Mutating a nanobody against a Bosea Omp19-domain protein

An arginine projects from one of the target's β-strands, placing a positive charge beside exposed leucine and valine side chains. The target is an alkaline proteinase inhibitor/outer membrane lipoprotein Omp19 domain-containing protein from an unclassified Bosea, and the binder is a 122-residue nanobody. All structures and changes in binding described here come from computer prediction, with no laboratory measurement.

Target sequence: MKRSAISLVVLGAACLFQTPSQAQDGSIVGVWRQVRSNAGECRTCQIEIAKGDASLDVRANNGWSGSVRAEPADDLTTAAGGGRWRPGGTSPHSGKFFRLRLVSQDSRLYLLMSGTGFQVEAVFERAPPKSI

Starting nanobody: QVQLQESGGGLVQAGGSLRLSCAVSGSIYSFYYVDWYRQAPGKQRELVASLYGGDSPEYADSVKGRFTITRDNAKNTVYLQMNSLKPEDTAVYYCHALPKRNGRILDGPGYWGQGTQVTVSS

Structure prediction before any mutation:
Amino acid sequence: MKRSAISLVVLGAACLFQTPSQAQDGSIVGVWRQVRSNAGECRTCQIEIAKGDASLDVRANNGWSGSVRAEPADDLTTAAGGGRWRPGGTSPHSGKFFRLRLVSQDSRLYLLMSGTGFQVEAVFERAPPKSI
Amino acid sequence: QVQLQESGGGLVQAGGSLRLSCAVSGSIYSFYYVDWYRQAPGKQRELVASLYGGDSPEYADSVKGRFTITRDNAKNTVYLQMNSLKPEDTAVYYCHALPKRNGRILDGPGYWGQGTQVTVSS
């Protein structure tokens, strides 16, 4: 009877909560400044990525916005979704819908936008921290 | 040094089939994503099919049910099977991809092949 010391000591080992050790939080949330684009140079172009309810909201200061969700990927932080160029704007793509894909690697964000009759490929870097 | 190469284009009669291939030159690449585009004379380049990550393929409405994009990871090659071809499918077809090596994407935004001509005679 007393030798049932197998007691389950469950040995604290069972107390350890499992935590993923992956760097999945290379979150793309934040402000990103364009550094390259096949659609032409734009020294002032930025996108802001913010958490929404079930997705990430993407807003560009040059007239488009979109929504993306994280995708399964090997070691890459990726997200996919869609968006729209603002109707009534000055962009040649004004009012058009598009698919949007984002890949984050090495402090860069790679953007692919695909719509009817157009495709934009761009690379972004994080905006510098605010300073006084 | 990294190049995408399309192949498998040619002349075919309406109702026929072709299989296009897109391969990355060099060793030990895979694809993060692959798209097929086409451009007919005097028209804008249009997306035809897309294979992204490990997800289901996506197709333009004009080719849905007739074209199939697939991947052969052992050969680092992506295929576009084109069935029930129509004269309006005549175009130069381009693959567009972001290759990956050693778990890392190559410097983006992406790479284009030089194109392969597909001509569908009526």
């Amino acid at each position: 009877m007393k030798r049932s010391a197998i007691s389950l000591v469950v040995l604290g080992a069972a107390c350890l909560f499992q935590t993923p050790s992956q760097a999945q939080d290379g979150s793309i949330v934040g402000v990103w400044r364009q550094v390259r684009s096949n659609a032409g140079e734009c020294r002032t172009c930025q996108i802001e990525i913010a958490k929404g309810d079930a997705s990430l909201d993407v807003r560009a200061n040059n007239g488009w916005s979109g929504s993306v969700r994280a995708e399964p990927a090997d070691d890459l932080t990726t997200a996919a979704g869609g968006g729209r160029w603002r109707p009534g704007g000055t962009s040649p793509h004004s009012g058009k819908f598009f698919r949007l894909r984002l890949v984050s690697q090495d402090s860069r964000l790679y953007l692919l936008m695909s719509g009817t009759g157009f495709q934009v490929e761009a690379v972004f870097e994080r905006a510098p921290p605010k300073s006084i | 040094q990294v190049q995408l190469q399309e192949s498998g284009g040619g002349l075919v009669q309406a109702g026929g089939s072709l299989r296009l291939s897109c391969a990355v030159s060099g060793s030990i690449y895979s694809f993060y994503y692959v798209d097929w585009y086409r451009q007919a004379p005097g028209k804008q380049r249009e997306l035809v099919a897309s294979l992204y990550g490990g997800d289901s393929p996506e197709y333009a409405d004009s080719v849905k049910g007739r074209f199939t994009i697939t991947r052969d990871n052992a050969k680092n090659t992506v295929y576009l099977q084109m069935n029930s071809l129509k004269p309006e499918d005549t175009a130069v077809y381009y693959c567009h991809a972001l290759p990956k090596r050693n778990g890392r994407i190559l410097d983006g935004p992406g790479y284009w092949g030089q194109g392969t001509q597909v001509t569908v005679s009526s």

Residues are numbered sequentially along each chain, without an antibody numbering scheme. The arginine is target R101. In the starting model, the nanobody's CDR2 loop meets it, CDR1 covers target L76, T78, V103 and L112, and CDR3 runs past target Q105 and E121. Framework residues reach target Q119. Every mutation is in the nanobody, and each mutant is built from and compared with the best design so far.

Mutant 1, S50E+G103I, is predicted to be damaging. S50 in CDR2 normally hydrogen-bonds to target R101, while G103 in CDR3 skims target D75 and L76. Glutamate might seem a natural partner for arginine, but the mutant has no reliable binding pose. Both replacements add bulk, so crowding is one possible cause.

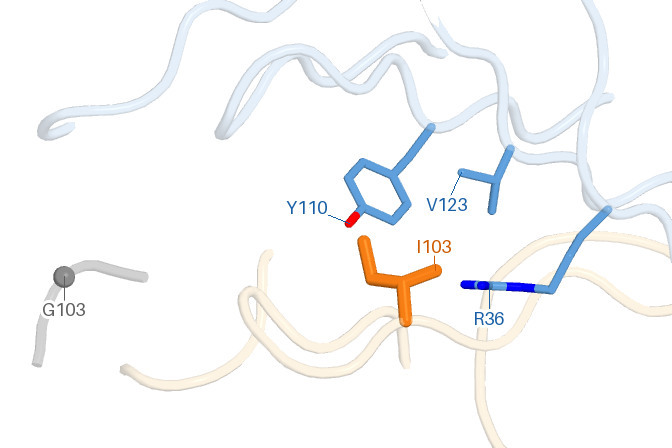
G103I overlaid on the earlier design's pose near target R36, Y110 and V123, with the old side chain gray, the new one orange and target residues blue. Only one of the repeated predictions is pictured each time, with dashes for its possible hydrogen bonds; the text goes by what most predictions agree on, which may be fewer bonds.

Mutant 2, Y32P+R104S, is disfavored by the calculation. The mutations remove a CDR1 ring that covers target L76, T78 and V103, and a CDR3 salt bridge to target D106. Proline also restricts the backbone. The model cannot place this nanobody with confidence, and either change could be responsible.

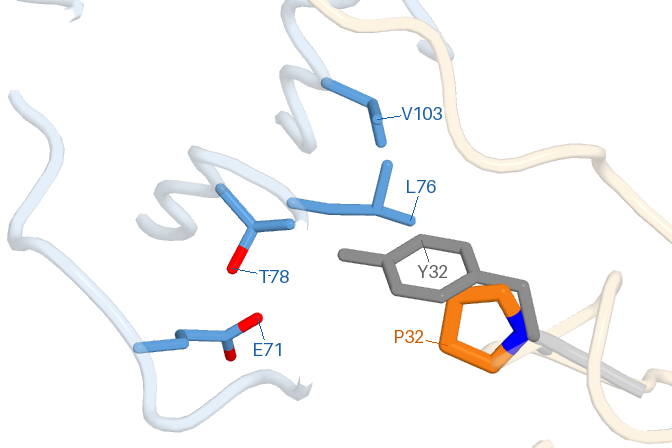
Y32P overlaid on the earlier design's pose, with target E71, L76, T78 and V103.

Mutant 3, Y33L+D55L, is predicted to be damaging. Y33 in CDR1 rests against target L112, whereas D55 in CDR2 has no lasting partner on the target. No dependable pose emerges, and the old contacts do not reveal which leucine is the problem.

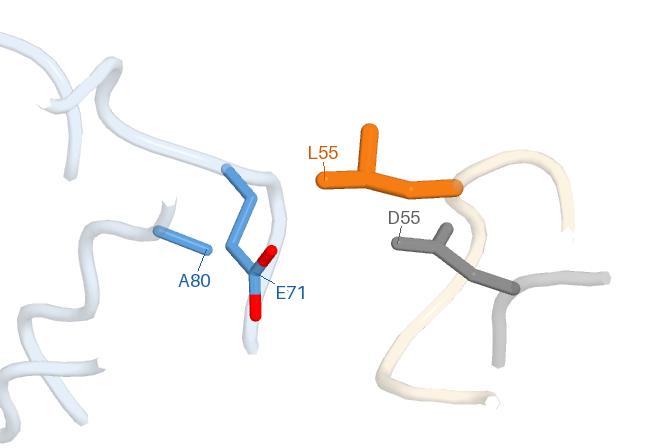
D55L with target E71 and A80.

Mutant 4, Y52D+R104F, is disfavored. Y52 in CDR2 lies against target R101 and hydrogen-bonds to target E71. Aspartate removes the ring and could repel that glutamate, while phenylalanine at 104 cannot form the salt bridge to target D106. These explanations remain tentative because the mutant's placement is uncertain.

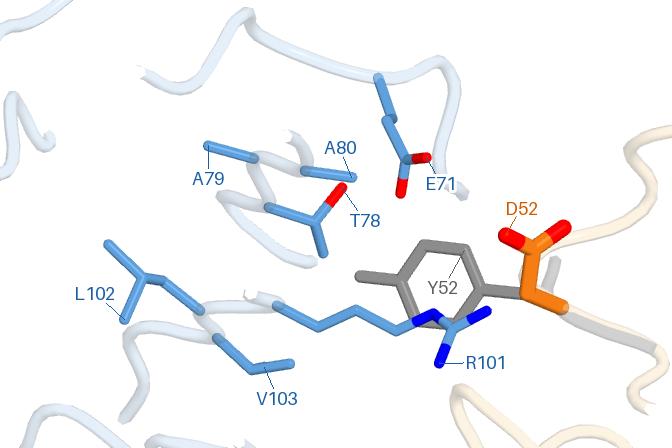
Y52D overlaid on the earlier design's pose, among target residues including E71, A80 and R101.

Mutant 5, S56N+D107E+G110F, is predicted to be advantageous. In CDR3, G110 only grazes target E121, but F110 lies against both E121 and target Y110, plausibly filling unused space. The longer acid at 107 switches its salt bridge from target R36 to R108. CDR2 position 56 has no steady contact before or after. Nanobody L98 now meets target V103 and the G103 backbone hydrogen-bonds to target Q105, although P109 leaves target E121. The credit cannot be divided, and all three mutations are carried forward.

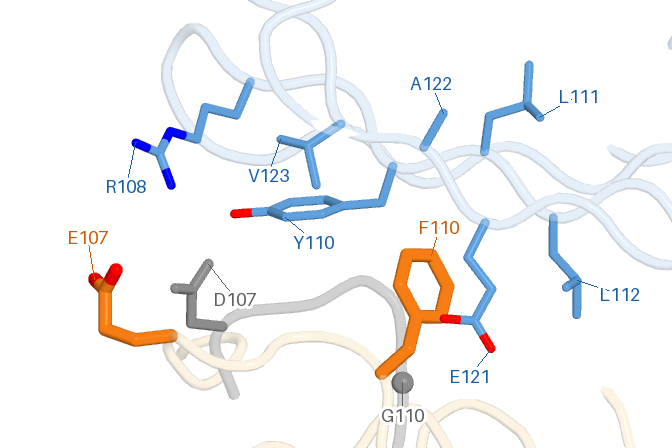
G110F and D107E, with target residues including R108, Y110 and E121.

Mutant 6, Y52E+H96R, is predicted to be severely damaging. In the best design so far, Y52 touches target E71, A80 and R101 and hydrogen-bonds to the backbone of target A79. H96 in CDR3 touches target L112 and hydrogen-bonds to target E121. Both new charges look complementary on paper, yet no convincing pose results. Flexible charged chains may be poor substitutes for these rings.

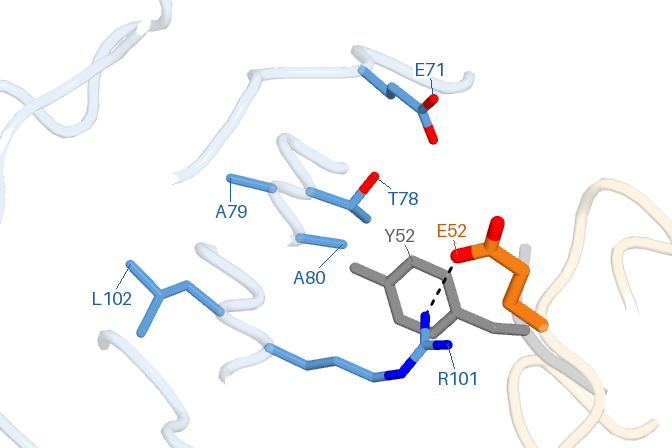
Y52E among target residues including E71, A79, A80 and R101.

Mutant 7, Y33F+S50K, is strongly disfavored by the calculation. Phenylalanine keeps the ring that meets target L112 and drops only its hydroxyl. Lysine replaces the serine bonded to target R101 with a long, like-charged side chain. Repulsion is a reasonable suspicion, but the unresolved pose and paired mutations leave it unproven.

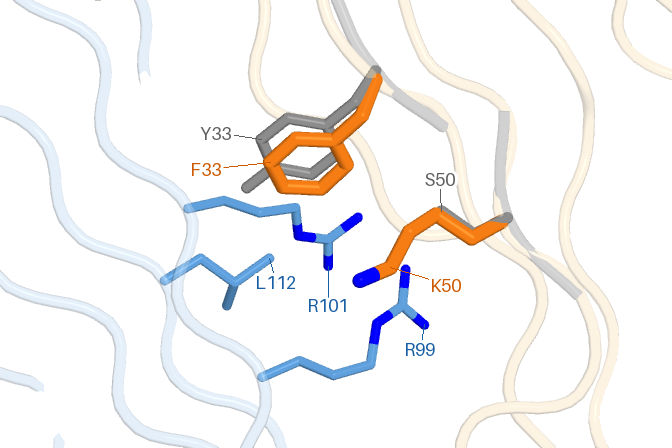
S50K and Y33F overlaid on the earlier design's pose, with target R99, R101 and L112.

Mutant 8, Y52M+F110P, is predicted to be very damaging. Two aromatic rings disappear, one beside target R101 and the other against target Y110 and E121. Methionine cannot reproduce the tyrosine's hydrogen bond, and proline offers less surface than phenylalanine. The model finds no trustworthy arrangement for the complex.

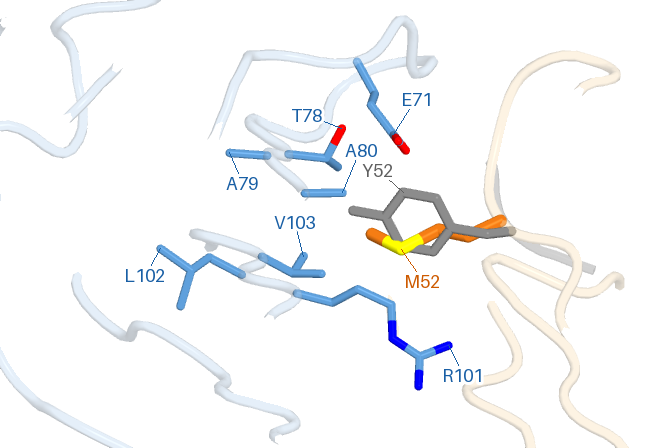
Y52M among target residues including E71, A80 and R101.

Mutant 9, E58W+H96M, is disfavored. W58 in CDR2 still touches target R99 but gives up the salt bridge. M96 loses the hydrogen bond to target E121 and only brushes target L112. Although nanobody F110 gains contact with that leucine, Y32, Y33 and Y52 lose contact with target V103, L112 and R101, respectively. Greasy side chains appear not to compensate for the lost polar pairings.

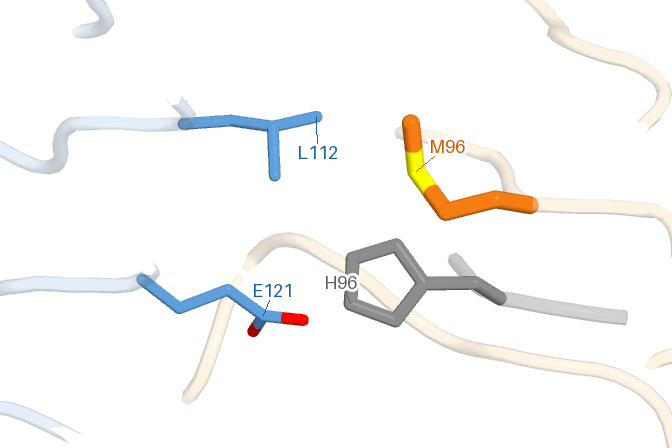
H96M with target L112 and E121.

Mutant 10, D35L+S50G, is predicted to be tolerated, with essentially no change. D35 in CDR1 trades its salt bridge to target R101 for a leucine contact with target L112, and G50 loses the hydrogen bond to the same arginine. Nanobody H96 and L98 also disengage from target L112 and V103. The new nonpolar contact may offset these losses, so neither bond to the arginine seems indispensable. The mutations are not kept.

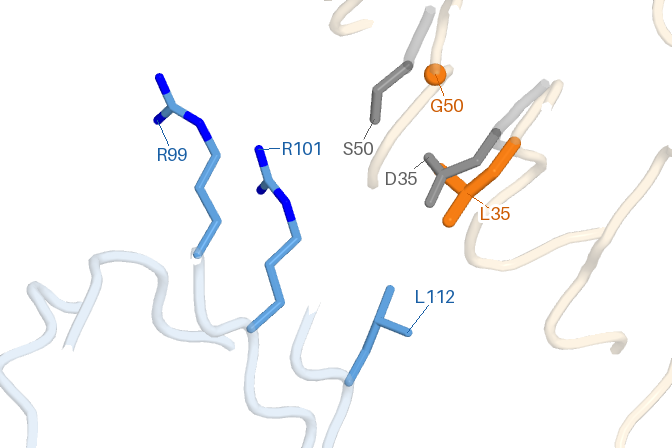
D35L and S50G with target R99, R101 and L112.

Mutant 11, S50A+R104Q+F110Y, is strongly disfavored. It removes the hydrogen bond to target R101 and the salt bridge to target D106, and adds a hydroxyl to the ring beside target Y110. No reliable pose remains. Since mutant 10 manages without the serine, suspicion leans toward the other two mutations.

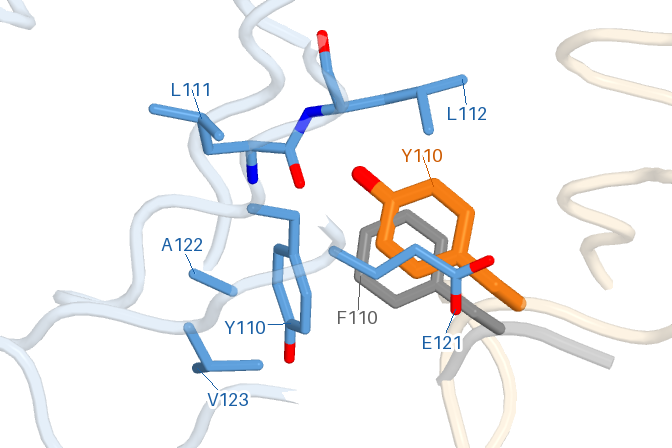
F110Y with target residues including Y110, L112 and E121.

Mutant 12, H96Y+G103A, is predicted to be severely damaging. Tyrosine needs more room than the histidine between target L112 and E121. Alanine may restrict the CDR3 backbone where G103 hydrogen-bonds to target Q105. Either could explain why the model no longer settles on a pose.

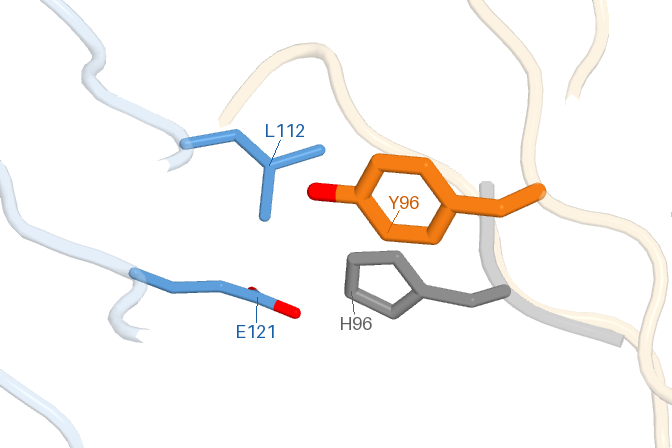
H96Y with target L112 and E121.

Mutant 13, E58D+K100L, is favored by the calculation. The shorter D58 preserves the salt bridge to target R99. In CDR3, K100 gives up salt bridges to target D74 and D75, and L100 instead nestles against target L76. Exposed salt bridges compete with water, so covering a leucine may be the better trade. Both mutations join the best design so far.

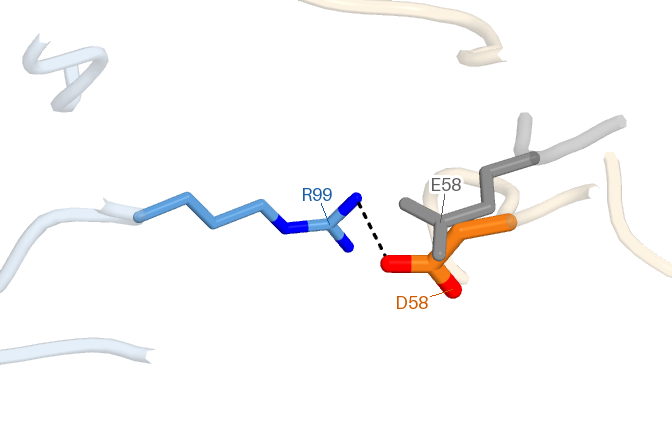
E58D with target R99.

Mutant 14, Y33D+R104I, is predicted to be very damaging, and its pose is uncertain. Aspartate puts a charge where a ring meets nonpolar target L112, and isoleucine removes the salt bridge to target D106. Every mutant lacking R104 has been disfavored, though each carries another mutation too.

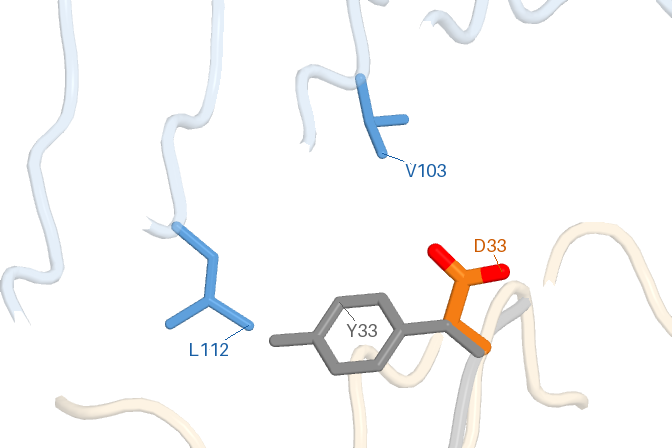
Y33D overlaid on the earlier design's pose, with target V103 and L112.

Mutant 15, Y33L+G108N, is predicted to be advantageous. Position 33 shifts its contact from target L112 to V103, a suitable nonpolar partner for leucine. In CDR3, G108 lightly touches target R36, while N108 has no steady partner. Nanobody Y32 loses its packing against target T78. These contacts do not clearly explain the gain. Y33L also appears in disfavored mutant 3, so its companion or the surrounding sequence evidently matters. Both mutations are retained.

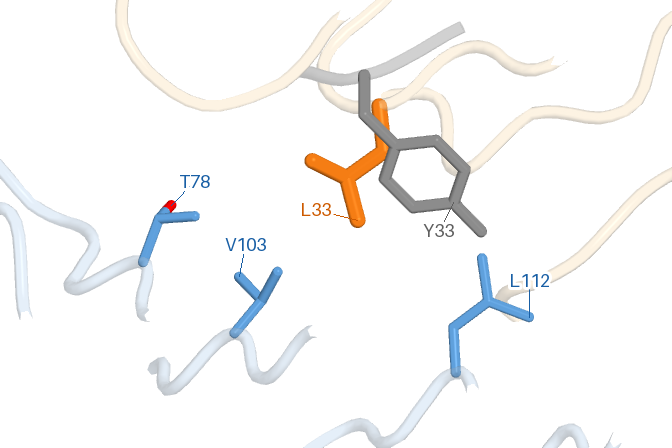
Y33L with target T78, V103 and L112.

Mutant 16, Y32A+G53P, is favored. A32 only skims target L76, T78 and V103, giving up the tyrosine's packing and its hydrogen bond to T78. In CDR2, G53 makes only slight contact, whereas P53 sits against target A73 and T78 and may stiffen the loop. Framework Y37 gains a hydrogen bond to target R101, L98 regains target V103, and F110 reaches target L112. Nanobody L33, H96 and P109 lose contact with target V103, L112 and V123, respectively. The smaller alanine may let the interface resettle, and both mutations are kept.

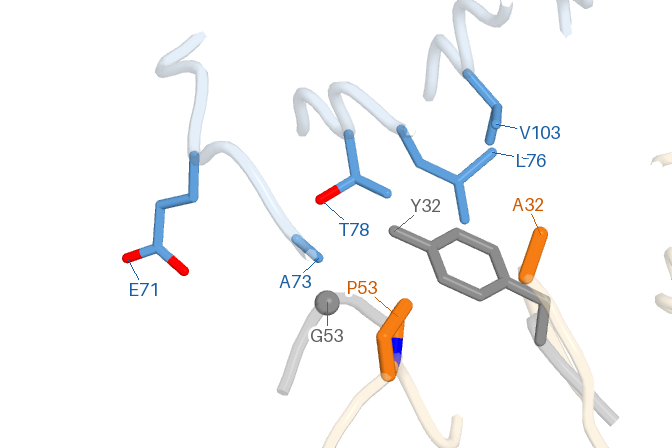
Y32A and G53P with target E71, A73, L76, T78 and V103.

Mutant 17, L33F+F110I, is strongly disfavored by the calculation. F33 touches target R101 and L112, as L33 now does. I110 keeps target L112 and E121 but loses Y110 and A122, suggesting that a branched chain cannot cover the ring's footprint. Nanobody A32 gains contact with target V103, but framework Y37, R45 and L47 lose interactions with target R101, Q119 and S114, respectively.

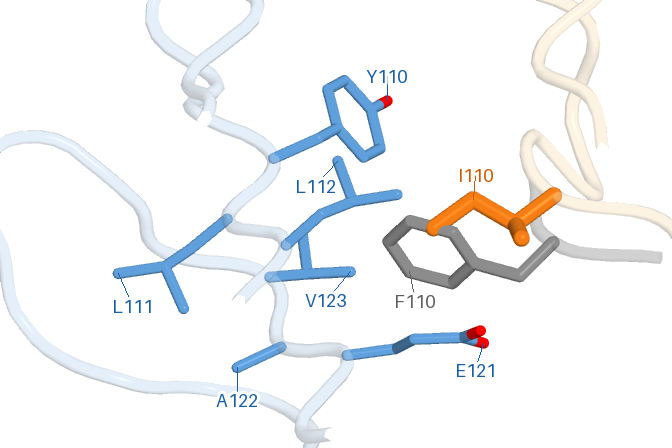
F110I with target residues including Y110, L112, E121 and A122.

Mutant 18, L33F+L100Y, is predicted to be damaging. Y100 preserves the contact with target L76, while F33 stays beside target R101 and exchanges L112 for L102 and V103. Nanobody H96 regains target L112, but R104 loses its packing against target Q105. Framework Y37 and L47 again lose their interactions with target R101 and S114, hinting that the shared F33 disturbs this region. The greater penalty in mutant 17 suggests that F110I costs more than L100Y.

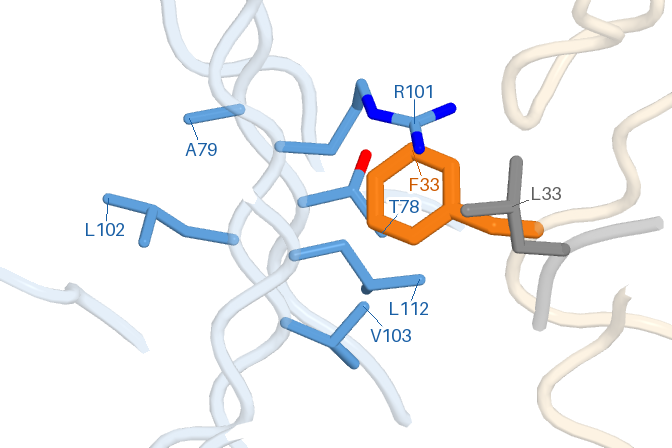
L33F among target residues including R101, L102, V103 and L112.

The best design overall is mutant 16, which carries Y32A+Y33L+G53P+S56N+E58D+K100L+D107E+G108N+G110F. It has a confidently modelled interface and is predicted to bind far better than the starting nanobody.

Final nanobody: QVQLQESGGGLVQAGGSLRLSCAVSGSIYSFALVDWYRQAPGKQRELVASLYPGDNPDYADSVKGRFTITRDNAKNTVYLQMNSLKPEDTAVYYCHALPLRNGRILENPFYWGQGTQVTVSS

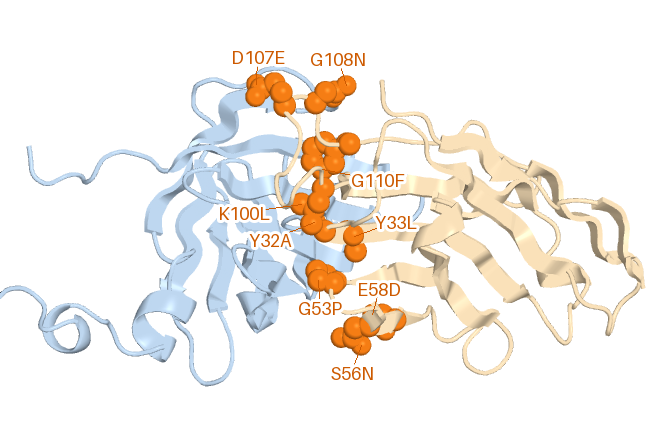
The final complex, with the target pale blue, the nanobody pale orange and side chains that differ from the start shown as orange spheres.

For this target, the predictions favor nonpolar cover bordered by matched polar groups, although most preferences are inferred from combined mutations. Target R101 is surrounded by nanobody L33 and Y52, with bonds from D35, Y37 and S50. The target's nonpolar patches suit phenylalanine at nanobody position 110, leucines at 98 and 100, and proline at 53 paired with a small residue at 32. Around them, the calculation favors an acid at 58 for target R99, histidine at 96 for target E121 and arginine at 104 for target D106. Nanobody G103 and I105 make backbone bonds to target Q105, while framework Y37, R45, L47 and W112 engage the stretch from target S114 to E121.

The predictions argue against replacing nanobody Y52, H96, R104 or F110, enlarging positions 50 or 103, and putting phenylalanine or an acid at 33. They also discourage adding a charge simply because an opposite one lies nearby, at the expense of a side chain that already fits.